# Replacements in a nanobody against a Streptomyces tetratricopeptide repeat protein

Target sequence: TARNSLASSYRQAGRTREAITIEERVVADRERLLGGEHPHTLTARANLATSYWQAGRTEESIDLLEQVAADTERLLGGDHPSTLTARHNLATSYQQAGRTEESIDL

Starting nanobody: QVQLVESVGGLVQPGDSLRLSCAASGPEFSKYSMAWFRQVPGKEREFVSHITSRGSTSYADSVEGRFTISRDSAKRTVYLQMNTLAPEDTAAYYCAAYRVGPFPPLFWEEYESWGQGTLVTVSS

A model of the two together, with the target as the first chain:
Amino acid sequence: TARNSLASSYRQAGRTREAITIEERVVADRERLLGGEHPHTLTARANLATSYWQAGRTEESIDLLEQVAADTERLLGGDHPSTLTARHNLATSYQQAGRTEESIDL
Amino acid sequence: QVQLVESVGGLVQPGDSLRLSCAASGPEFSKYSMAWFRQVPGKEREFVSHITSRGSTSYADSVEGRFTISRDSAKRTVYLQMNTLAPEDTAAYYCAAYRVGPFPPLFWEEYESWGQGTLVTVSS
């Protein structure tokens, strides 16, 4: 949580490279310690996706958002509010990246 | 850190409308994404609606088409217009804020600031 809070502060300050460095380590550590479908791992991936997006690394962001949406649905079900948020975020990312056909299917 | 104050809720009849507001104080309102959550005693807080700092919106399926979120930068206020209210909408409604990025957090625990909550009761 301390590393996650620091990454959030860097992201809020526009220092996306620093946030990404921390968030990549947090994702790796949480995947190893908690597993890929744990809520804390999903949160870490979503944060990293946001940082990639802010850094202009759009394809890397979308790849993570796809993983998060699929895993959130598997963990919580298709009707869960977190799953709906994950799908919305993915659809928004497609739309803003000019991949409108993919956003419609969501 | 932004501080949030919700308007007074109310007791209404099924089918009624009610508008909640959430006034924000503190600097940097324009940098915050805002959300409404609701909570029935004994249950976890449930996402209702979200509006980004740019104005993009999202809604829980249970309220889509009936509720509308909006924001007014000049008044530093976010609104939730609730139409066609049903007893199932009875809950404490909370305004929340998150200051990062175009994507709302997945989980309610990730929001940074919360209002005190306001009760909306729809008669059964």

The target is a tetratricopeptide repeat protein, or possibly one domain of it, from an unclassified Streptomyces. The site lies on its helices, where nonpolar target residues such as Leu42, Ala46, Trp53 and Val68 mix with polar ones such as Thr50, Ser82, His88 and Asn89. The nanobody reaches them mainly through its third binding loop, CDR3.

All structures and binding changes here are computational predictions, not experimental observations. Numbering is sequential along each chain, and residues belong to the nanobody unless marked as the target's.

## 1. Pro102 to His, Leu106 to Ile

In CDR3, Pro102 rests against target Trp53. Leu106 contacts target Leu42, Ala46, Val68, Thr85 and Ala86, and its backbone hydrogen-bonds to target Ser82.

The pair is predicted to weaken binding relative to the starting design. The mutant has no reliable pose, so new contacts cannot be read. Losing proline's rigidity may unsettle the loop, but neither replacement is tested alone.

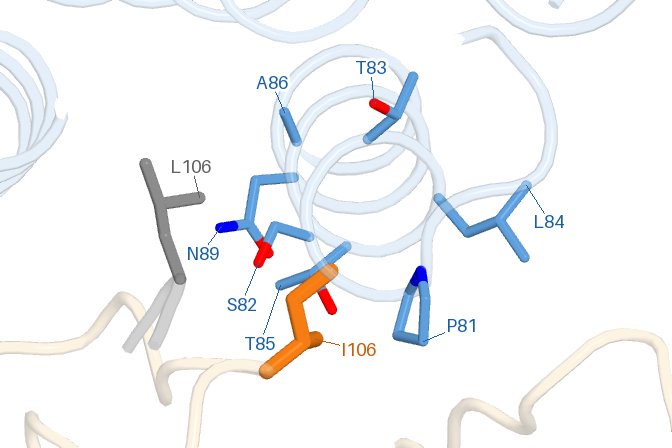
Leu106 to Ile overlaid on the earlier pose, with the old side chain gray, the new one orange, and target residues including Ser82, Thr85 and Ala86 blue. In every panel, a dashed line is a polar contact in that particular model; the discussion ignores those that don't recur across predictions.

## 2. Tyr98 to Lys, Phe103 to Asn

Tyr98 in CDR3 has no lasting target contact, whereas Phe103 sits among target Thr50, Trp53, Leu65, Asn89, Thr92 and Ser93.

The modelled interface deteriorates, and the nanobody's placement becomes uncertain. A small polar amide probably cannot fill the space that the phenyl ring occupies, though Lys98 may contribute.

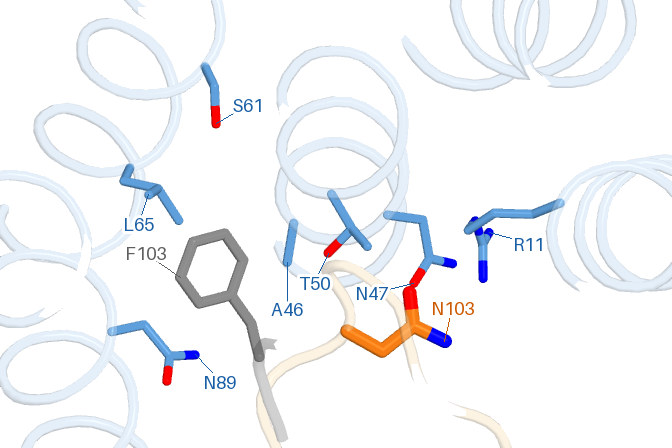
Phe103 to Asn on the earlier pose, with target Thr50, Leu65 and Asn89.

## 3. Arg54 to Lys, Phe103 to Arg, Glu112 to Phe

Arg54 in CDR2 makes no persistent contact. In CDR3, Phe103 lies against target Trp53 and its neighbours, and Glu112 grazes target Ser8 and Gln12.

This mutant is predicted to be deleterious and yields no dependable pose. Placing a charge where an aromatic ring packs is one plausible cost.

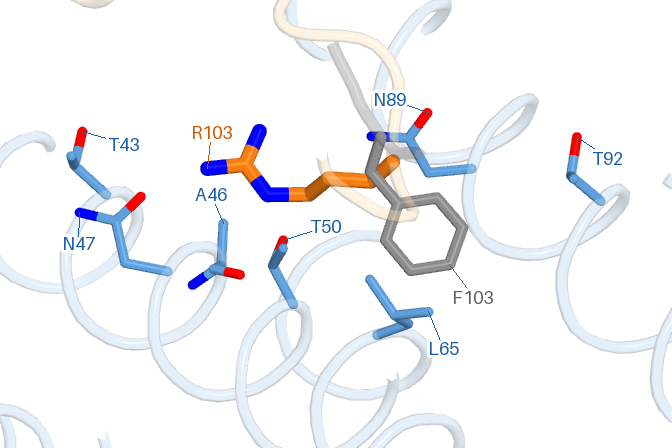
Phe103 to Arg on the earlier pose, with target Leu65, Asn89 and Thr92.

## 4. Arg54 to Phe, Pro104 to Arg

Arg54 has no steady partner. Pro104 in CDR3 touches target Thr85 and Asn89, with a backbone hydrogen bond to the latter.

The result is a predicted gain, and this mutant becomes the running best. Arg104 keeps the backbone bond and the contact with target Thr85, and adds packing and a hydrogen bond to target His88. Ser58 loses touch with target His88, and Leu106 with target Thr85. Since Phe54 makes no steady contact, the longer reach at 104 is the likelier explanation, although it is not isolated.

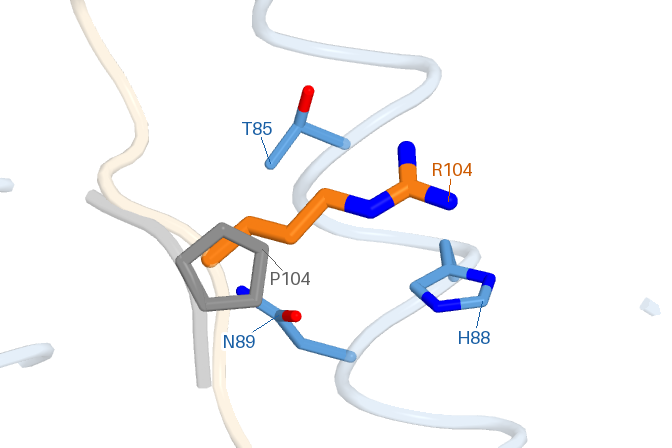
Pro104 to Arg, with target Thr85, His88 and Asn89.

## 5. Val100 to Ile, Pro105 to Gly, Leu106 to Ile

All three lie in CDR3. In the running best, Val100 touches target Thr50, Pro105 brushes target Thr85, and Leu106 contacts target Leu42, Ala46, Val68 and Ala86.

The modelled interface improves greatly, and all three replacements carry forward. The pose shifts. Ile100 reaches target Thr50, Trp53 and Gln54, while Ile106 fits against target Val68, Ser82, Thr85 and Ala86, keeping the backbone bond to target Ser82. Gly105 still only brushes the surface.

Elsewhere, Gln1 and Tyr98 gain hydrogen bonds to target Gln12 and Thr50, respectively, and His50 meets target Thr85. Packing is lost between Arg99 and target Gln12, Pro102 and target Trp53, and Phe103 and target Thr50. Glycine's flexibility may let the loop reseat both isoleucines, but the credit belongs to the set.

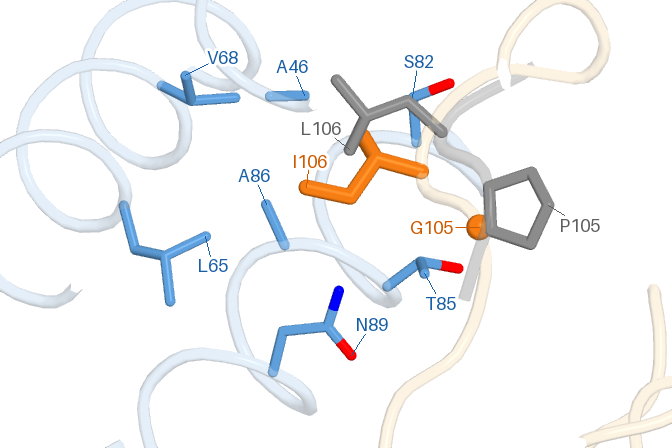
Leu106 to Ile and Pro105 to Gly, with target Val68, Ser82, Thr85 and Ala86.

## 6. Ser56 to Arg, Pro102 to His, Arg104 to Phe

Ser56 in CDR2 has no stable contact. The Pro102 backbone now hydrogen-bonds to target His88. Arg104 lies against that histidine and keeps its backbone bond to target Asn89.

A large predicted loss follows, with no trustworthy pose. Replacing proline could disturb the backbone geometry behind both bonds, though this mutant alone cannot separate the three changes.

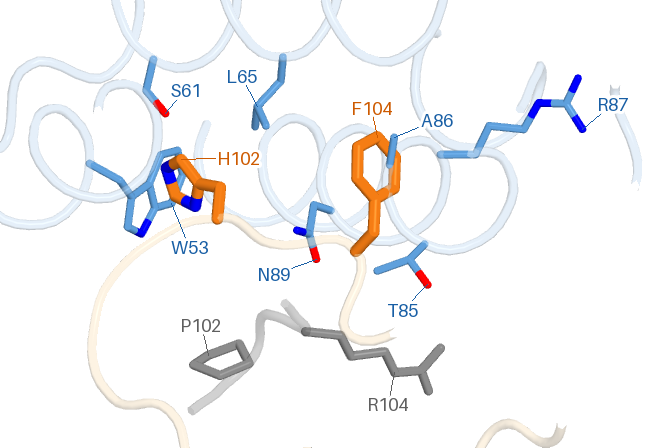
Arg104 to Phe and Pro102 to His on the earlier pose, with target Trp53, Thr85 and Asn89.

## 7. Pro102 to His, Arg104 to Phe

The same two CDR3 residues beside target His88 are replaced, while Ser56 stays.

Binding is again predicted to weaken sharply, and the pose is unresolved. Arg56 is therefore not needed for the loss, which points to one or both loop replacements.

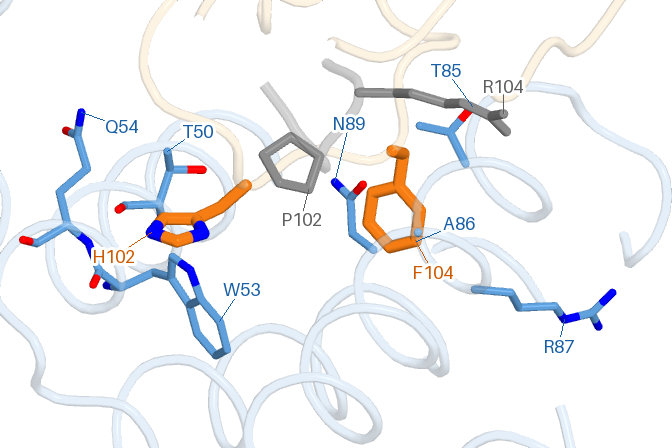
Arg104 to Phe and Pro102 to His on the earlier pose, with target Trp53, Gln54 and Asn89.

## 8. Arg99 to Gly, Phe107 to Tyr

Arg99 in CDR3 hydrogen-bonds to target Ser51, Gln54 and the Asn47 backbone, and touches target Thr50 and the like-charged Arg11. Phe107 contacts target Leu42, Thr43, Ala46, Thr72 and Ser82.

The pair is predicted to be strongly deleterious. No new contacts can be assigned, but glycine cannot supply arginine's side-chain hydrogen bonds, and tyrosine's hydroxyl may crowd the ring's surroundings.

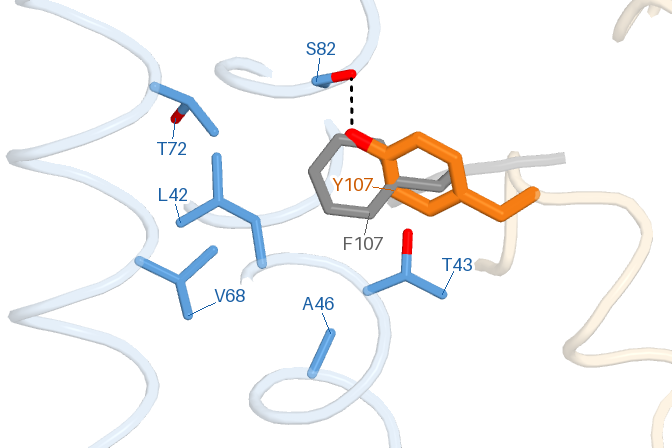
Phe107 to Tyr, with target Leu42, Thr43, Ala46 and Thr72.

## 9. Ser56 to Arg, Arg104 to Phe

Ser56 still lacks a regular partner, and Arg104 rests on target His88, its backbone bonded to target Asn89.

This combination is predicted to strengthen binding and becomes the running best. Arg56 meets target His88, while Phe104 covers target Thr85 and His88 and retains the backbone bond. A flat ring and a long CDR2 side chain may enclose the histidine more fully.

Mutant 6 differs from this one only by Pro102 to His, which ties its large predicted loss to that replacement.

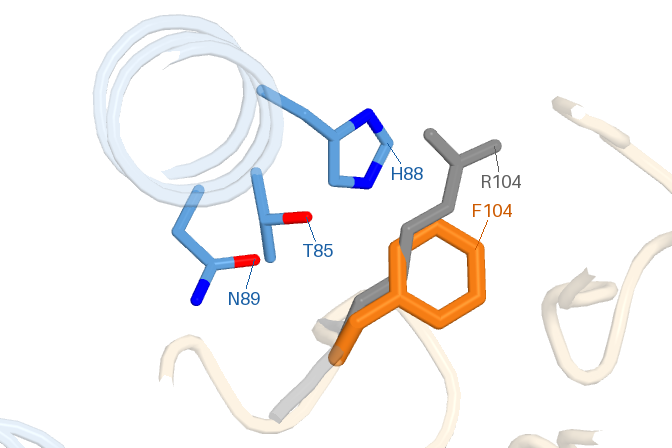
Arg104 to Phe, with target Thr85, His88 and Asn89.

## 10. Ile106 to Val, Glu109 to Pro

Ile106 sits against target Val68, Ser82, Thr85 and Ala86. Further along CDR3, Glu109 just skims target Thr43.

The modelled interface deteriorates severely, leaving no credible pose. Valine, one carbon smaller, may underfill the site, and proline may distort the loop.

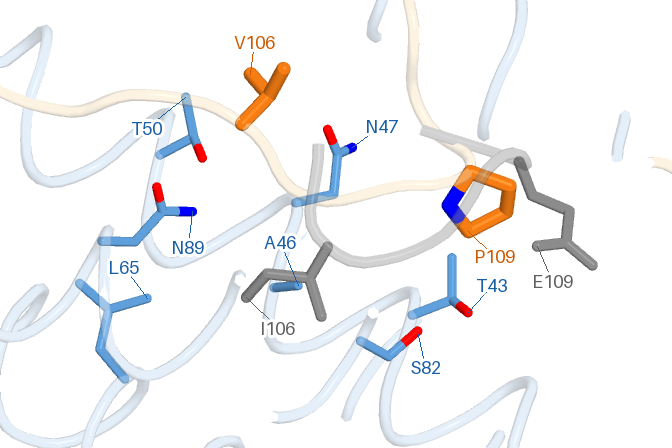
Ile106 to Val and Glu109 to Pro on the earlier pose, with target Thr43, Ala46 and Ser82.

## 11. Tyr98 to Arg, Ile100 to Val

Tyr98 touches and hydrogen-bonds to target Thr50, and Ile100 contacts target Thr50 and Gln54.

The predicted loss is large, and the mutant's contacts are uncertain. Both replacements could loosen the packing around that threonine, and Arg98 adds another positive charge beside Arg99, already close to target Arg11.

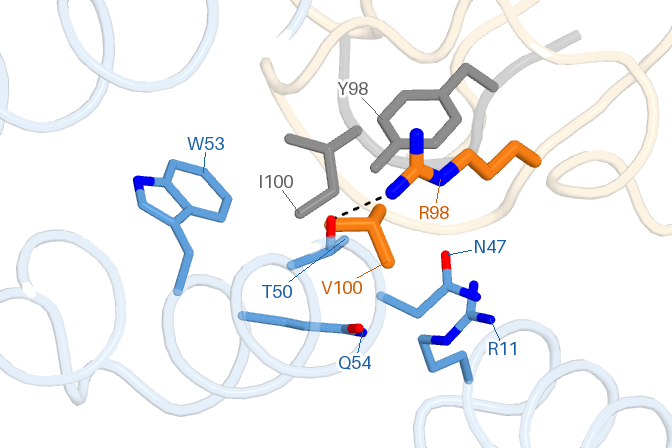
Ile100 to Val and Tyr98 to Arg, with target Arg11, Thr50 and Gln54.

## 12. Arg99 to Lys, Ile106 to Phe

Arg99 hydrogen-bonds to target Asn47, Ser51 and Gln54, while Ile106 occupies the patch around target Val68 and Ala86.

Together the replacements are predicted to weaken binding greatly, and no firm pose emerges. Lysine keeps the charge but lacks arginine's spread of hydrogen-bond donors, and phenylalanine may be too bulky at 106. Either could explain the result.

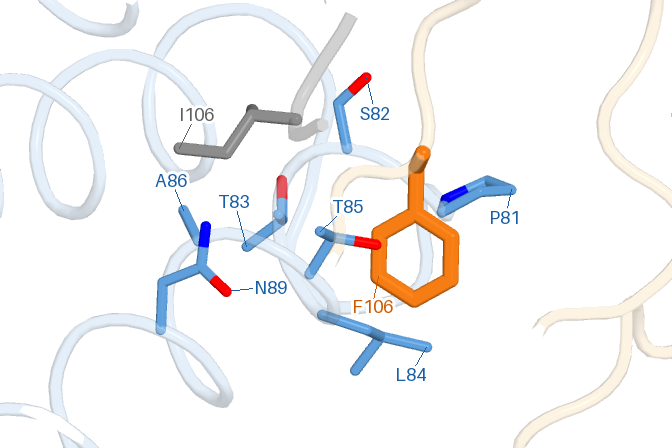
Ile106 to Phe on the earlier pose, with target Ser82, Thr85 and Ala86.

## 13. Gly105 to Phe, Phe107 to Ile, Glu109 to Phe

Gly105 and Glu109 make only glancing contact with target Thr85 and Thr43, respectively. Phe107 spans target Leu42, Thr43, Ala46, Thr72 and Ser82.

This mutant is predicted to be highly deleterious and cannot be placed reliably. A ring at 105 may restrict the turn, while isoleucine probably covers less surface at 107.

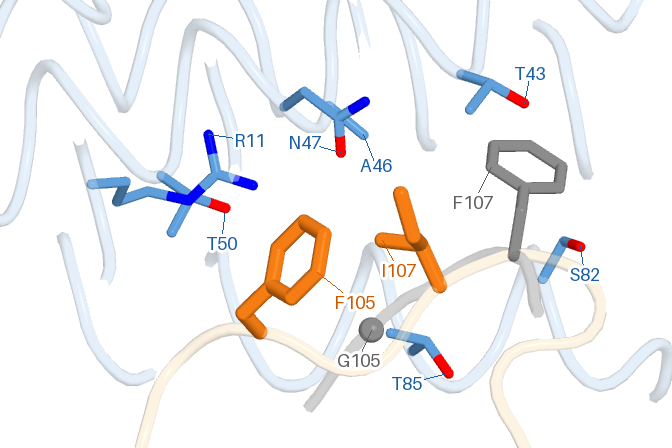
Phe107 to Ile and Gly105 to Phe, with target Thr43, Ala46, Ser82 and Thr85.

## 14. Arg99 to Ser, Phe107 to Gln

Arg99 links target Asn47, Ser51 and Gln54, and Phe107 covers the area around target Leu42 and Ala46.

A steep predicted loss results, without a settled pose. Serine is probably too short to bridge those polar partners, and glutamine is a poor chemical match for the nonpolar ones.

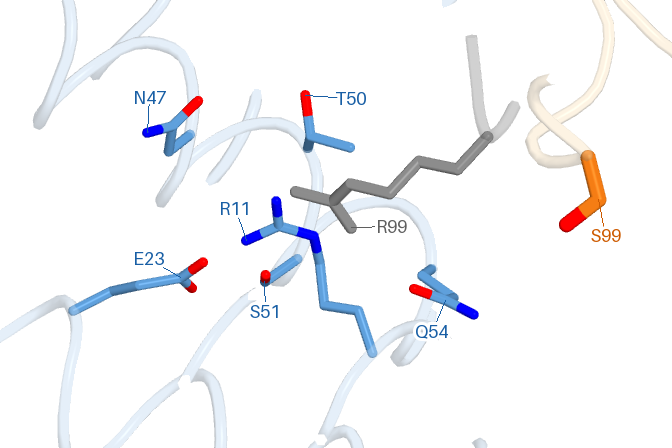
Arg99 to Ser, with target Arg11, Asn47, Ser51 and Gln54.

## 15. Arg56 to Tyr, Ile106 to Arg

Arg56 leans on target His88, and Ile106 contacts target Val68, Ser82, Thr85 and Ala86.

The modelled interface deteriorates markedly, and the binding geometry is unclear. A long, charged side chain likely fits poorly against the target's valine and alanine. The effect of Tyr56 cannot be separated.

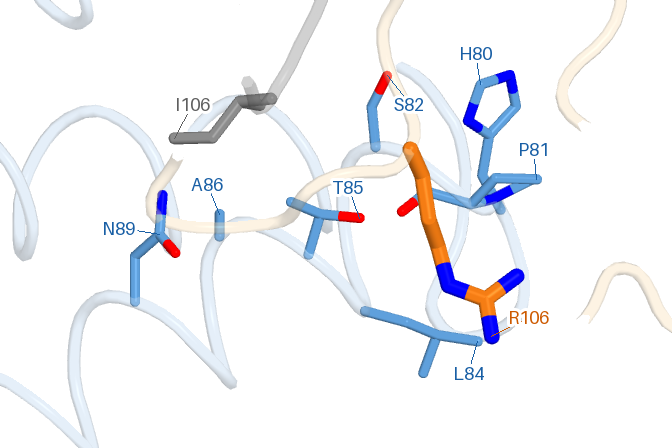
Ile106 to Arg on the earlier pose, with target Ser82, Thr85 and Ala86.

## 16. Phe103 to His, Ile106 to Phe, Phe107 to Tyr

Phe103 contacts target Trp53, Asn89, Thr92 and Ser93. Ile106 and Phe107 occupy adjoining patches that share target Ser82.

Binding is predicted to weaken substantially, with no dependable pose to inspect. All three new residues are aromatic, but added polarity at 103 and 107 and added bulk at 106 may spoil the fit.

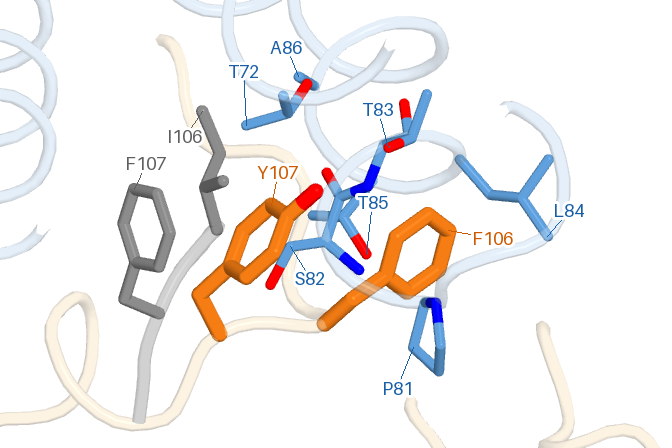
Phe107 to Tyr and Ile106 to Phe on the earlier pose, with target Thr72, Ser82 and Ala86.

## 17. Thr52 to Ala, Ile100 to Leu

Thr52 in CDR2 only grazes target His88, while Ile100 rests against target Thr50 and Gln54.

The outcome is a large predicted loss and an uncertain pose. Leucine's different branching may matter, or Thr52 may support CDR2, but the contacts do not explain a change this large.

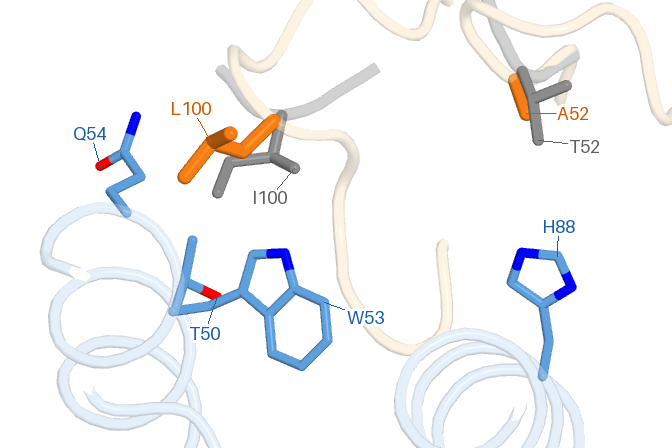
Ile100 to Leu and Thr52 to Ala, with target Thr50, Trp53, Gln54 and His88.

## The final design

The overall best is mutant 9: QVQLVESVGGLVQPGDSLRLSCAASGPEFSKYSMAWFRQVPGKEREFVSHITSFGRTSYADSVEGRFTISRDSAKRTVYLQMNTLAPEDTAAYYCAAYRIGPFFGIFWEEYESWGQGTLVTVSS

Relative to the start, it carries Arg54 to Phe, Ser56 to Arg, Val100 to Ile, Pro104 to Phe (by way of Arg), Pro105 to Gly and Leu106 to Ile. Its interface is modelled with confidence, and the predicted gain is large.

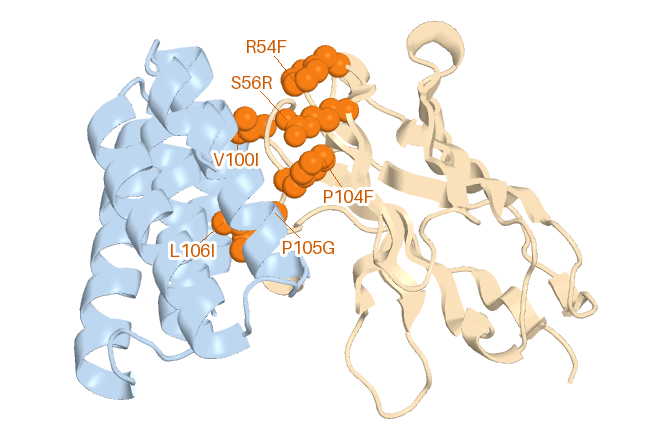
The whole final complex, with the target pale blue, the nanobody pale orange, and side chains that differ from the start as orange spheres.

## What this target wants from a binder

The predictions favor a CDR3 with closely fitted nonpolar side chains: Ile100 at target Thr50 and Gln54, Phe103 beside target Trp53, Ile106 at target Val68 and Ala86, and Phe107 over target Leu42 and Ala46. Around target His88, they favor Phe104 together with Arg56, although arginine also serves at 104.

The favored polar contacts come from Arg99, bonded to target Asn47, Ser51 and Gln54, and Tyr98, bonded to target Thr50. Glu112 adds a hydrogen bond to target Ser8 and a salt bridge to target Arg11. The backbone at 102, 104 and 106 bonds to target His88, Asn89 and Ser82, respectively, so the loop shape allowed by Pro102 and Gly105 probably matters too.

The clearest thing to avoid is histidine at 102. The predictions also disfavor mutants that replace Arg99, put polar or charged groups at 103, 106 or 107, or alter the size or branching of the two isoleucines. Those changes come only in combinations, so their individual costs remain inferences.